How does a protein grip a helical surface where greasy side chains lie among charged ones? It must cover the nonpolar patches without stripping water from charges it cannot pair. That is the problem facing our nanobody on the crAss001_48 related protein from Fibrobacter. Every structure here is modelled, and every verdict on binding is a prediction drawn from those models, not a measurement.

The target: MEETKVNNELRAPTDIQVVAKVRSNTMVVCELAYERDTTSQMLTKLKKAIEADPKAVSAHHKDLWRKQAKAMQEYVDVLGERIKDLIDNG

The starting nanobody: QVQLQESGGGLVQPGGSLRLSCAASGSISKIDTDGWYRQAPGKQRELVAAIKNTKNPNYADSVKGRFTISRDNAKNTVYLQMNSLKPEDTAVYYCTALDTTTIDLYWGQGTQVTVSS

Co-folded model of the target and the binder:
Amino acid sequence: MEETKVNNELRAPTDIQVVAKVRSNTMVVCELAYERDTTSQMLTKLKKAIEADPKAVSAHHKDLWRKQAKAMQEYVDVLGERIKDLIDNG
Amino acid sequence: QVQLQESGGGLVQPGGSLRLSCAASGSISKIDTDGWYRQAPGKQRELVAAIKNTKNPNYADSVKGRFTISRDNAKNTVYLQMNSLKPEDTAVYYCTALDTTTIDLYWGQGTQVTVSS
């Protein structure tokens, strides 16, 4: 059977097919996992730079590094939650 | 803790076929989702196919109808059957496996596929 076409809210609300143009949950899981993995690797590098505490970098910029690391960690955590939700409920 | 080993790459003429294999070993009991990515020279790595367990294979539009992903749970091996190959399919192909508990993404080392006359 041909794949389901996307027929969103524009067609038949009571018979609505789920929006199928969105990539399947399996593809989204893989893409989120790739993004999470890439971001985690960059976060590891940033944490190492913070730990090295180089004298050539201003105190203000080191504070920005710490803020960036916090934001990146939160992003990684949320991506993990999205992945788990799609695995469990998709 | 999961090791992935790709095999089956090589040189093939346009219109030909190849079957890639990805054998998983180690702590594999929590692996739910497998994927194949590819990266052509000068391009970003792209997801080509994914499968949840042995069900619901999914494909990028560029390979739909030509590539088939499948999983053999007894062998802990994922396959990518590639038919009607085109020069545009030339890339290093990487398999991935996702642990459902840790959300760790494991990668193989990659296998080269070259489609050329």
């Amino acid at each position: 059977m041909e794949e389901t076409k996307v027929n969103n809210e524009l067609r038949a609300p009571t018979d609505i097919q789920v929006v199928a143009k969105v990539r399947s949950n399996t593809m989204v899981v893989c893409e989120l996992a790739y993004e999470r993995d890439t971001t985690s690797q960059m976060l590891t590098k940033l944490k190492k730079a913070i730990e090295a505490d180089p004298k050539a970098v201003s105190a203000h910029h080191k504070d920005l590094w710490r803020k960036q690391a916090k934001a990146m960690q939160e992003y990684v955590d949320v991506l993990g939650e999205r992945i788990k939700d799609l695995i469990d409920n998709g | 803790q999961v090791q992935l080993q790709e095999s089956g790459g090589g040189l093939v003429q346009p219109g030909g076929s190849l079957r890639l294999s990805c054998a998983a070993s180690g702590s594999i009991s929590k692996i739910d989702t497998d994927g194949w990515y590819r990266q052509a020279p000068g391009k970003q790595r792209e997801l080509v196919a994914a499968i949840k367990n042995t069900k619901n294979p999914n494909y990028a539009d560029s390979v739909k109808g030509r590539f088939t992903i499948s999983r053999d749970n007894a062998k802990n091996t994922v396959y990518l059957q590639m038919n009607s190959l085109k020069p545009e399919d030339t890339a290093v192909y990487y398999c991935t496996a996702l642990d459902t508990t840790t959300i760790d993404l494991y990668w193989g080392q990659g296998t080269q596929v070259t489609v050329s006359s």

Numbering runs sequentially along each chain, without an antibody scheme, and swaps are always in the binder. At the start, binder framework residues Tyr37, Arg45, Leu47 and Trp107 meet the target helix carrying Met27, Cys30 and Tyr34. The CDR2 loop reaches target Ser24, while CDR3 spans from target Ala33 to Ile83, Lys84 and Ile87. This design is the current lead until a mutant beats it.

Does Thr33Ile/Thr101Asp weaken binding?

Prediction: No, it strengthens it, and both swaps carry forward. In CDR1, Thr33 only grazes target Thr26 and Cys30, whereas isoleucine rests against target Val29, a sensible nonpolar pairing. In CDR3, position 101 keeps its backbone hydrogen bond to target Lys84. The new packing may explain the gain, though neither swap is tested alone.

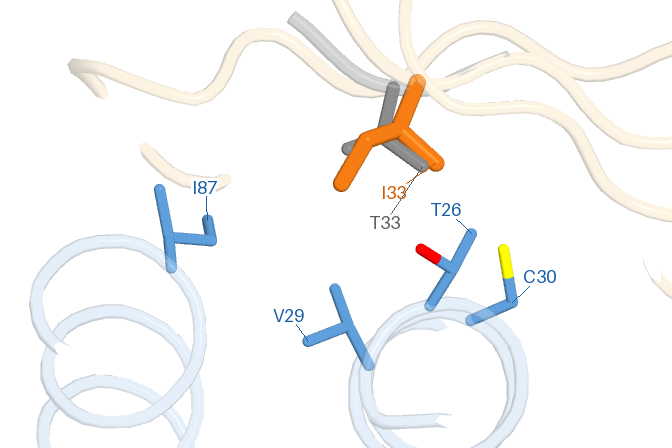
Thr33Ile, with the old side chain gray, the new one orange, and target Thr26, Val29, Cys30 and Ile87 blue. Dashes in these pictures mark polar contacts in a single prediction; a bond that most other predictions lack is treated as absent in the text.

Would Leu98Lys/Ile103Ala/Leu105Ile likely compromise the binder's hold?

Prediction: Yes, severely. In the current lead, these CDR3 residues cover target Ala33, Tyr34, Ile83 and their neighbours. The mutant cannot be placed reliably, so its contacts are unknown, but burying a charge at 98 and shortening 103 could both be costly.

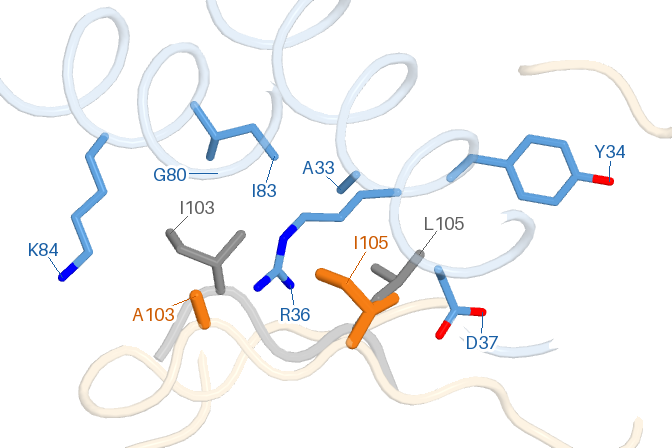
Leu105Ile and Ile103Ala, laid onto the earlier pose, with target Ala33, Tyr34, Arg36, Asp37 and Ile83.

Is the effect of Asn56Asp/Leu98Phe/Ile103Leu on affinity positive, negative or null?

Prediction: Positive, and this mutant becomes the current lead. Where Leu98 meets target Ala33, phenylalanine also reaches Val29 and Ile83, spreading its ring across a nonpolar patch. Leu103 keeps isoleucine's contacts and adds target Gly80. In CDR2, Asp56 gains a hydrogen bond to target Thr26 where asparagine had no regular partner. Any of these may contribute.

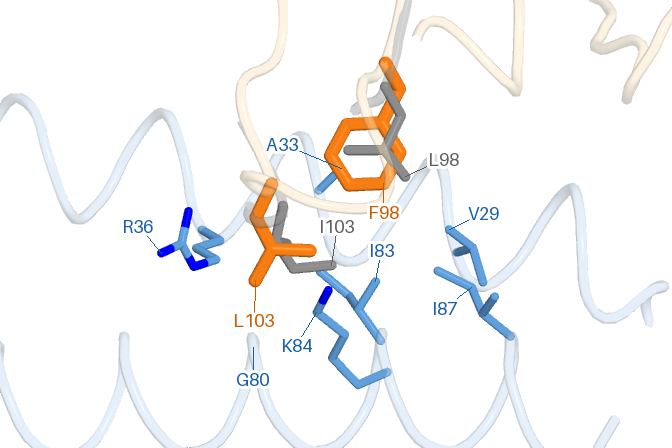
Ile103Leu and Leu98Phe with target Val29, Ala33, Arg36, Gly80 and Ile83.

What's the verdict on Ala50Ser/Phe98Trp/Asp101Gln/Leu105Lys?

Prediction: Unfavourable, with much weaker binding. No dependable complex emerges. Tryptophan may be too large for the space between target Val29, Ala33 and Ile83, and lysine may cover Ala33 less well than Leu105, even with the target's acidic Asp37 nearby.

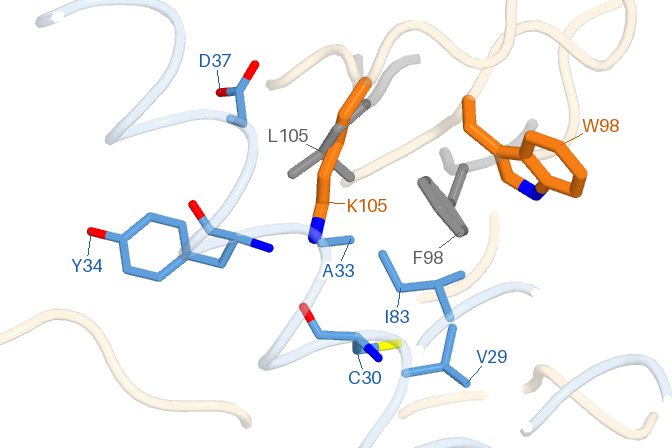
Phe98Trp and Leu105Lys, superimposed on the earlier pose, with target Val29, Ala33, Asp37 and Ile83.

Is the Ser29Phe/Asp32Asn/Leu105Tyr mutant worse at binding than the current lead?

Prediction: Yes, worse. Neither CDR1 position engages the target, before or after. Position 105 stays on target Ala33 and trades Asp37 for Tyr34. Despite gains elsewhere, binder Tyr37 comes off target Tyr34, and binder Asp101 loses its backbone bond. We cannot assign the loss to one swap.

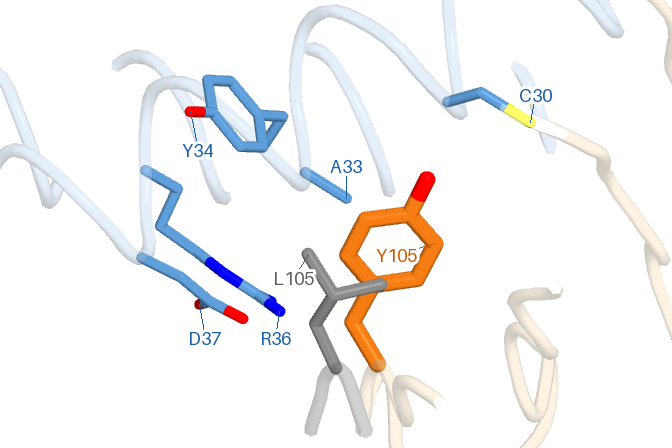
Leu105Tyr with target Cys30, Ala33, Tyr34, Arg36 and Asp37.

How is the thermodynamic favourability of binding affected by Ala50Gln/Asp56His/Tyr59Phe/Phe98His?

Prediction: It goes down sharply. The binding geometry is uncertain, leaving us to infer why. Histidine is more polar than Phe98, the bond from Asp56 to target Thr26 is at risk, and glutamine may be cramped where Ala50 skims target Met27 and Cys30.

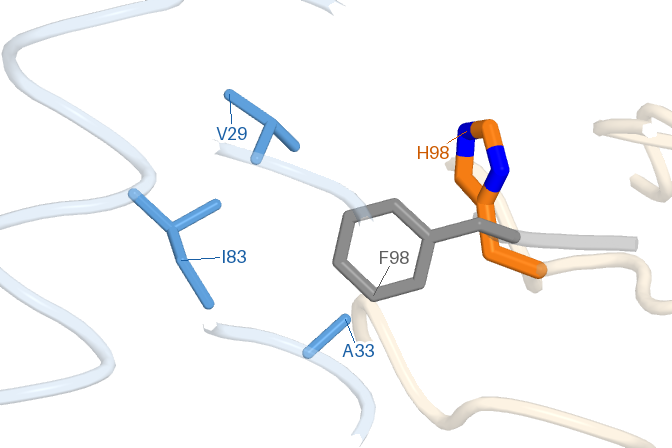
Phe98His, placed on the earlier pose, with target Val29, Ala33 and Ile83.

Does Asp32Asn/Lys55Ser/Leu105Tyr weaken binding?

Prediction: Yes, greatly. Positions 32 and 55 remain out of contact, and Tyr105 adds target Tyr34 to leucine's partners. The losses lie elsewhere: binder Tyr37 leaves target Tyr34, Leu103 leaves target Ile83, and Trp107 no longer hydrogen-bonds to target Asp37. A local gain can accompany a poorer overall fit.

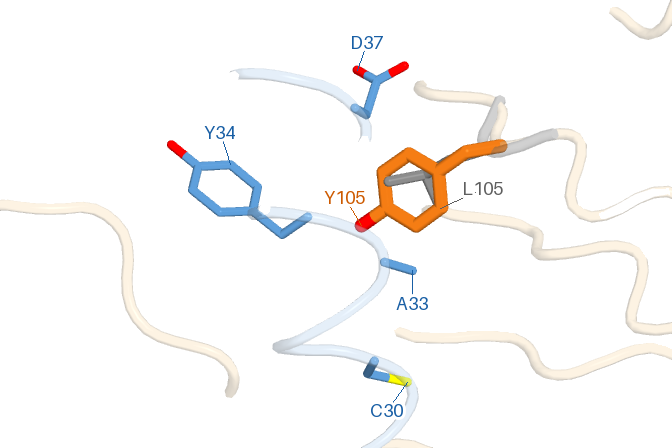
Leu105Tyr beside target Cys30, Ala33, Tyr34 and Asp37.

Would Lys52Tyr/Phe98Tyr/Leu103Trp/Leu105Arg likely loosen the binder's hold?

Prediction: Yes, by a wide margin, and the model finds no convincing arrangement. Phe98 and Leu103 both lie against target Ile83, so enlarging them together may overfill that space. Arginine also brings a charge to the position covering target Ala33.

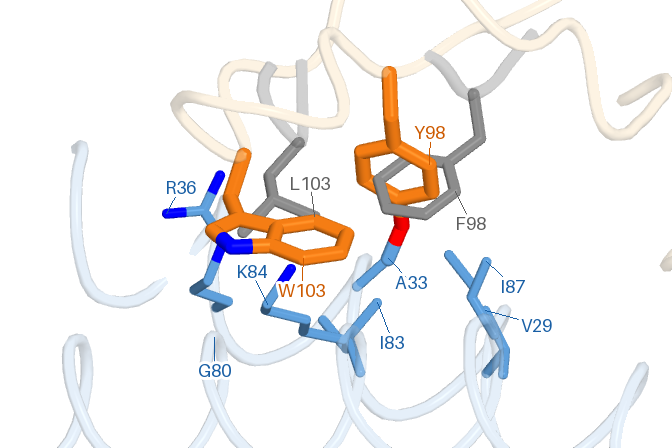
Leu103Trp and Phe98Tyr with target Val29, Ala33, Arg36, Gly80 and Ile83.

Is the effect of Ile33Ser/Ala50Leu/Asp101Phe on affinity positive, negative or null?

Prediction: Strongly negative. Without a trustworthy structure, we reason from the current lead. Serine gives up the nonpolar bulk that Ile33 sets against target Thr26, while leucine at 50 may crowd target Met27 and Cys30.

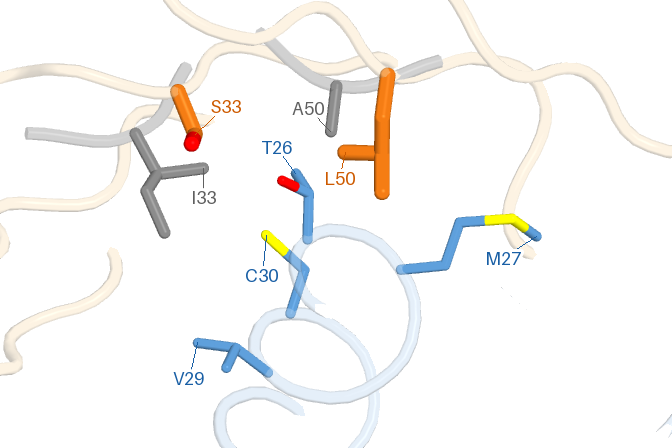
Ala50Leu and Ile33Ser with target Thr26, Met27, Val29 and Cys30.

What's the verdict on Phe98Gly/Asp101Asn/Leu103Ile?

Prediction: Unfavourable, with far weaker binding. Glycine abandons the ring's contacts with target Val29, Ala33 and Ile83. Positions 101 and 103 lose their backbone bonds to target Lys84 and Arg36, respectively. Since Ile103 makes that Arg36 bond in the starting design, a wider disturbance of CDR3 seems likelier than a fault of isoleucine itself.

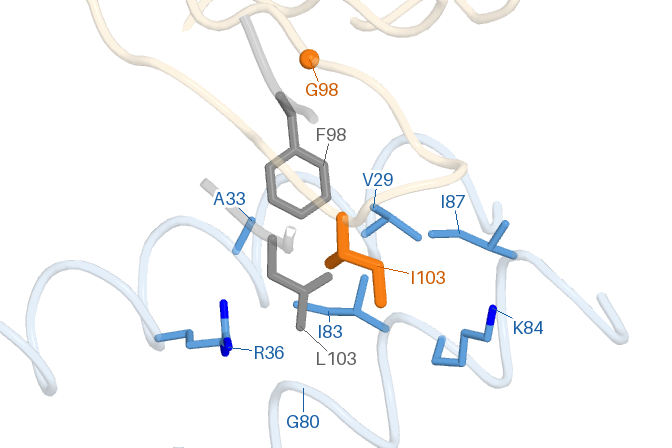
Leu103Ile and Phe98Gly with target Val29, Ala33, Arg36, Ile83 and Lys84.

Is the Asp32Asn/Leu105Tyr mutant worse at binding than the current lead?

Prediction: Yes, far worse. Tyr105 adds target Tyr34, and binder Arg45 gains a salt bridge to target Glu31. Against that, Tyr37 loses target Tyr34, Asp101 loses target Lys84, and Leu103 loses target Gly80. Position 32 makes no lasting contact but could shape its loop. These swaps have so far always travelled together, so either could be responsible.

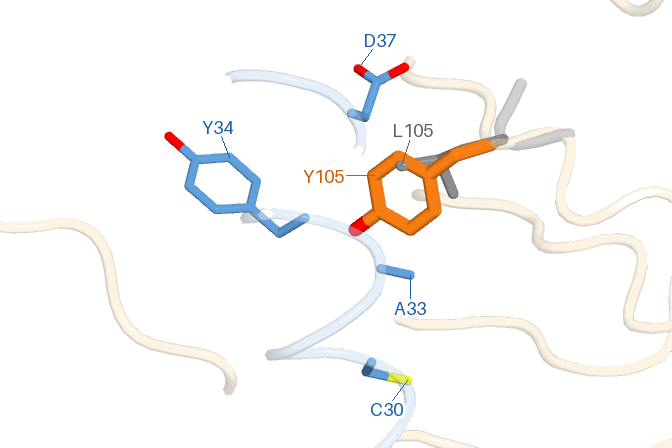
Leu105Tyr among target Cys30, Ala33, Tyr34 and Asp37.

How does Tyr59Asp/Leu103Met/Leu105Ile affect the thermodynamic favourability of binding?

Prediction: It goes down. Met103 keeps target Ile83 and Lys84 but lets go of Gly80 and Arg36, backbone bond included. Ile105 retains leucine's partners, and position 59 stays peripheral. Binder Asp101 and Trp107 also lose hydrogen bonds, suggesting that CDR3 sits less snugly.

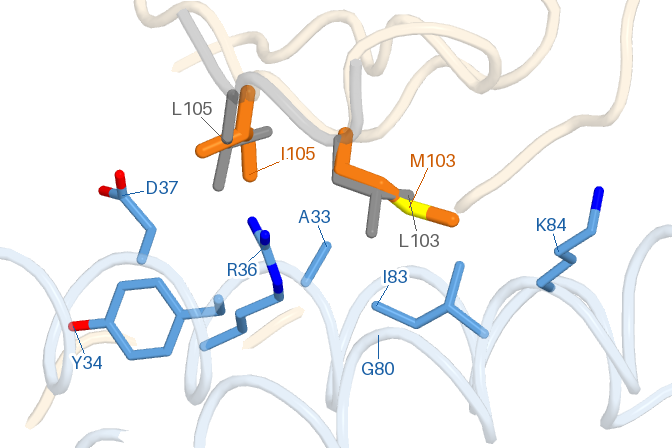
Leu103Met and Leu105Ile with target Ala33, Arg36, Asp37, Gly80, Ile83 and Lys84.

Does Lys52Asn/Phe98Met/Leu103Val weaken binding?

Prediction: Yes, it does. Met98 keeps target Val29 and Ile83 but misses Ala33, and the shorter Val103 no longer reaches target Gly80 or Lys84. Position 52 only brushes target Thr26 either way. Both CDR3 replacements are nonpolar, so shape and reach seem to matter too.

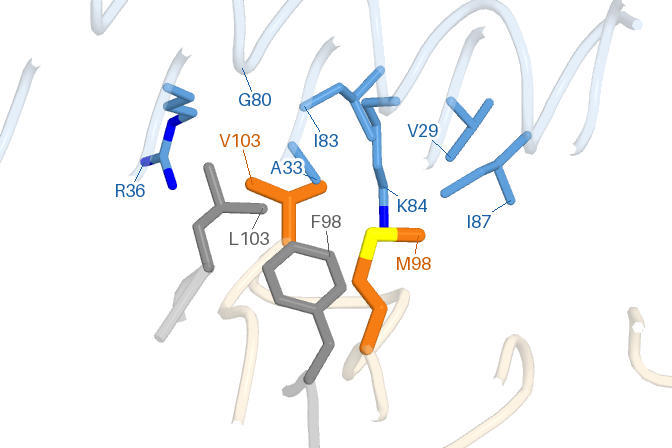
Leu103Val and Phe98Met with target Val29, Ala33, Gly80, Ile83 and Lys84.

Would Ile33Pro/Asn58Ile/Leu105Ile likely compromise the hold on the target?

Prediction: Yes, it likely would. Proline drops Ile33's contact with target Thr26. Ile58 lies against target Thr26 and Met27, but its hydrocarbon side chain cannot replace asparagine's hydrogen bond to target Ser24. Ile105 keeps the same partners, so the other swaps offer the more visible explanation.

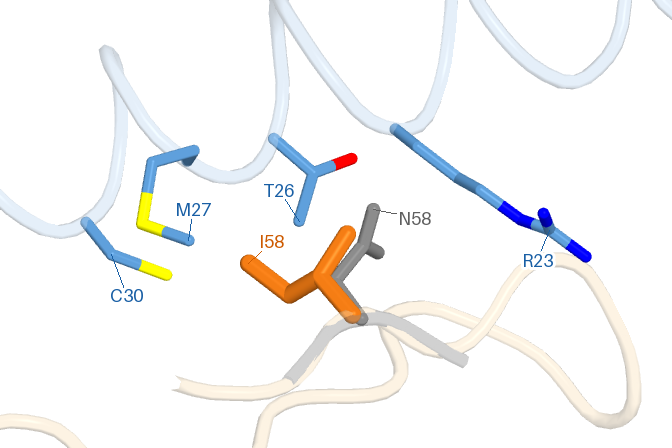
Asn58Ile, with the old binder laid onto the new pose, near target Arg23, Thr26, Met27 and Cys30.

Is the effect of Ile33Leu/Phe98Asp/Leu105Pro on affinity positive, negative or null?

Prediction: Negative, and heavily so. The mutant settles into no credible complex. Aspartate would press a charge against the target's nonpolar Val29, Ala33 and Ile83, while proline could distort the CDR3 backbone where Leu105 meets the helix.

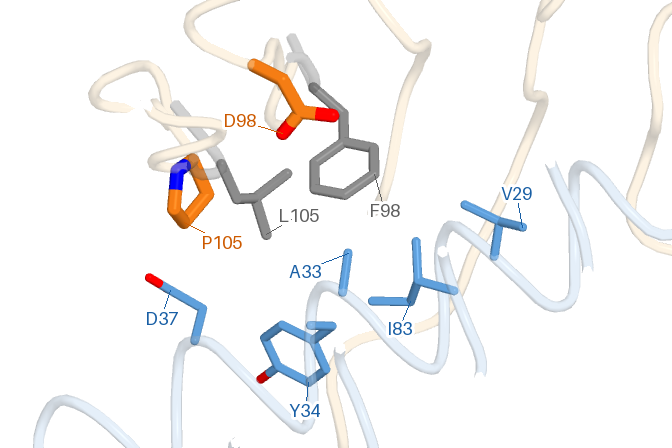
Phe98Asp and Leu105Pro, overlaid on the earlier pose, with target Val29, Ala33, Tyr34, Asp37 and Ile83.

What's the verdict on Ile28Val/Asp34Met/Thr100Lys/Leu105Tyr?

Prediction: Favourable. Binding improves, and all four swaps enter the current lead. Tyr105 gives up target Asp37 and covers Cys30, Ala33 and Tyr34. Binder Phe98 gains target Ile87, and Asn58 gains target Thr26. There are costs: Lys100 loses threonine's backbone bond to target Lys84 and only skims Ile87, while binder Asp101 and Leu103 also shed contacts.

Positions 28 and 34 make no consistent contact, though they might alter how the loops sit. Unlike the earlier Tyr105 mutants, this one keeps binder Asp32 and has Met34. Tyrosine's company evidently matters, but the contacts do not fully explain the gain.

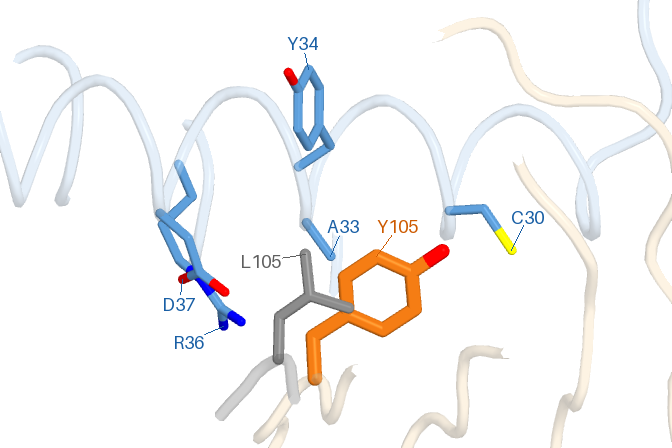
Leu105Tyr alongside target Cys30, Ala33, Tyr34, Arg36 and Asp37.

Is the Thr54Glu/Asp101Val mutant worse at binding than the current lead?

Prediction: No, they're comparable, and the current lead stays. Neither position now holds a steady target contact, with either side chain, which plausibly explains the indifference.

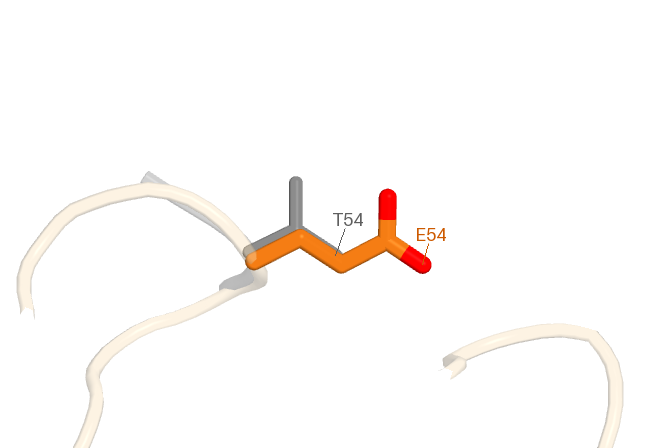
Thr54Glu, with no target residue close enough to be drawn.

The best design overall is therefore Ile28Val/Thr33Ile/Asp34Met/Asn56Asp/Leu98Phe/Thr100Lys/Thr101Asp/Ile103Leu/Leu105Tyr. It is predicted to bind far better than the start, and its interface is modelled with confidence.

Its sequence: QVQLQESGGGLVQPGGSLRLSCAASGSVSKIDIMGWYRQAPGKQRELVAAIKNTKDPNYADSVKGRFTISRDNAKNTVYLQMNSLKPEDTAVYYCTAFDKDTLDYYWGQGTQVTVSS

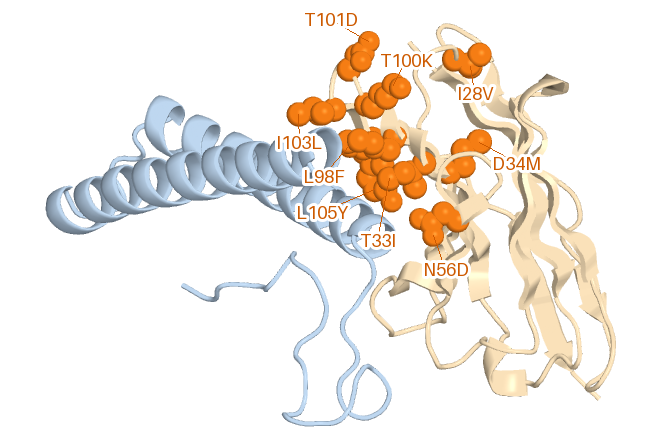
The final complex, with the target pale blue, the binder pale orange, and side chains that differ from the start as orange spheres.

So what does this target want? The predictions favour a close-fitting, largely nonpolar CDR3. Phe98 spans target Val29, Ala33, Ile83 and Ile87, and Leu103 leans on target Ile83 while making a backbone bond to Arg36. Position 105 suits leucine or, in the final design's setting, a tyrosine over target Cys30, Ala33 and Tyr34.

Beside this core, they favour nonpolar Ile33 against target Thr26 and Val29, and short hydrogen-bonding side chains in CDR2: Asp56 for target Thr26 and Asn58 for target Ser24. The framework contacts, never varied here, complete the surface. Leu47 covers target Met27, Cys30 and Glu31, Tyr37 bonds to the backbone of target Cys30, and Arg45 and Trp107 rest on target Tyr34.

The predictions discourage replacing Phe98, shrinking or enlarging Leu103, putting a positive charge or proline at 105, enlarging Ala50, and pairing Asp32Asn with Leu105Tyr. Each warning comes from swaps made in groups, so it applies most firmly to the combinations tried.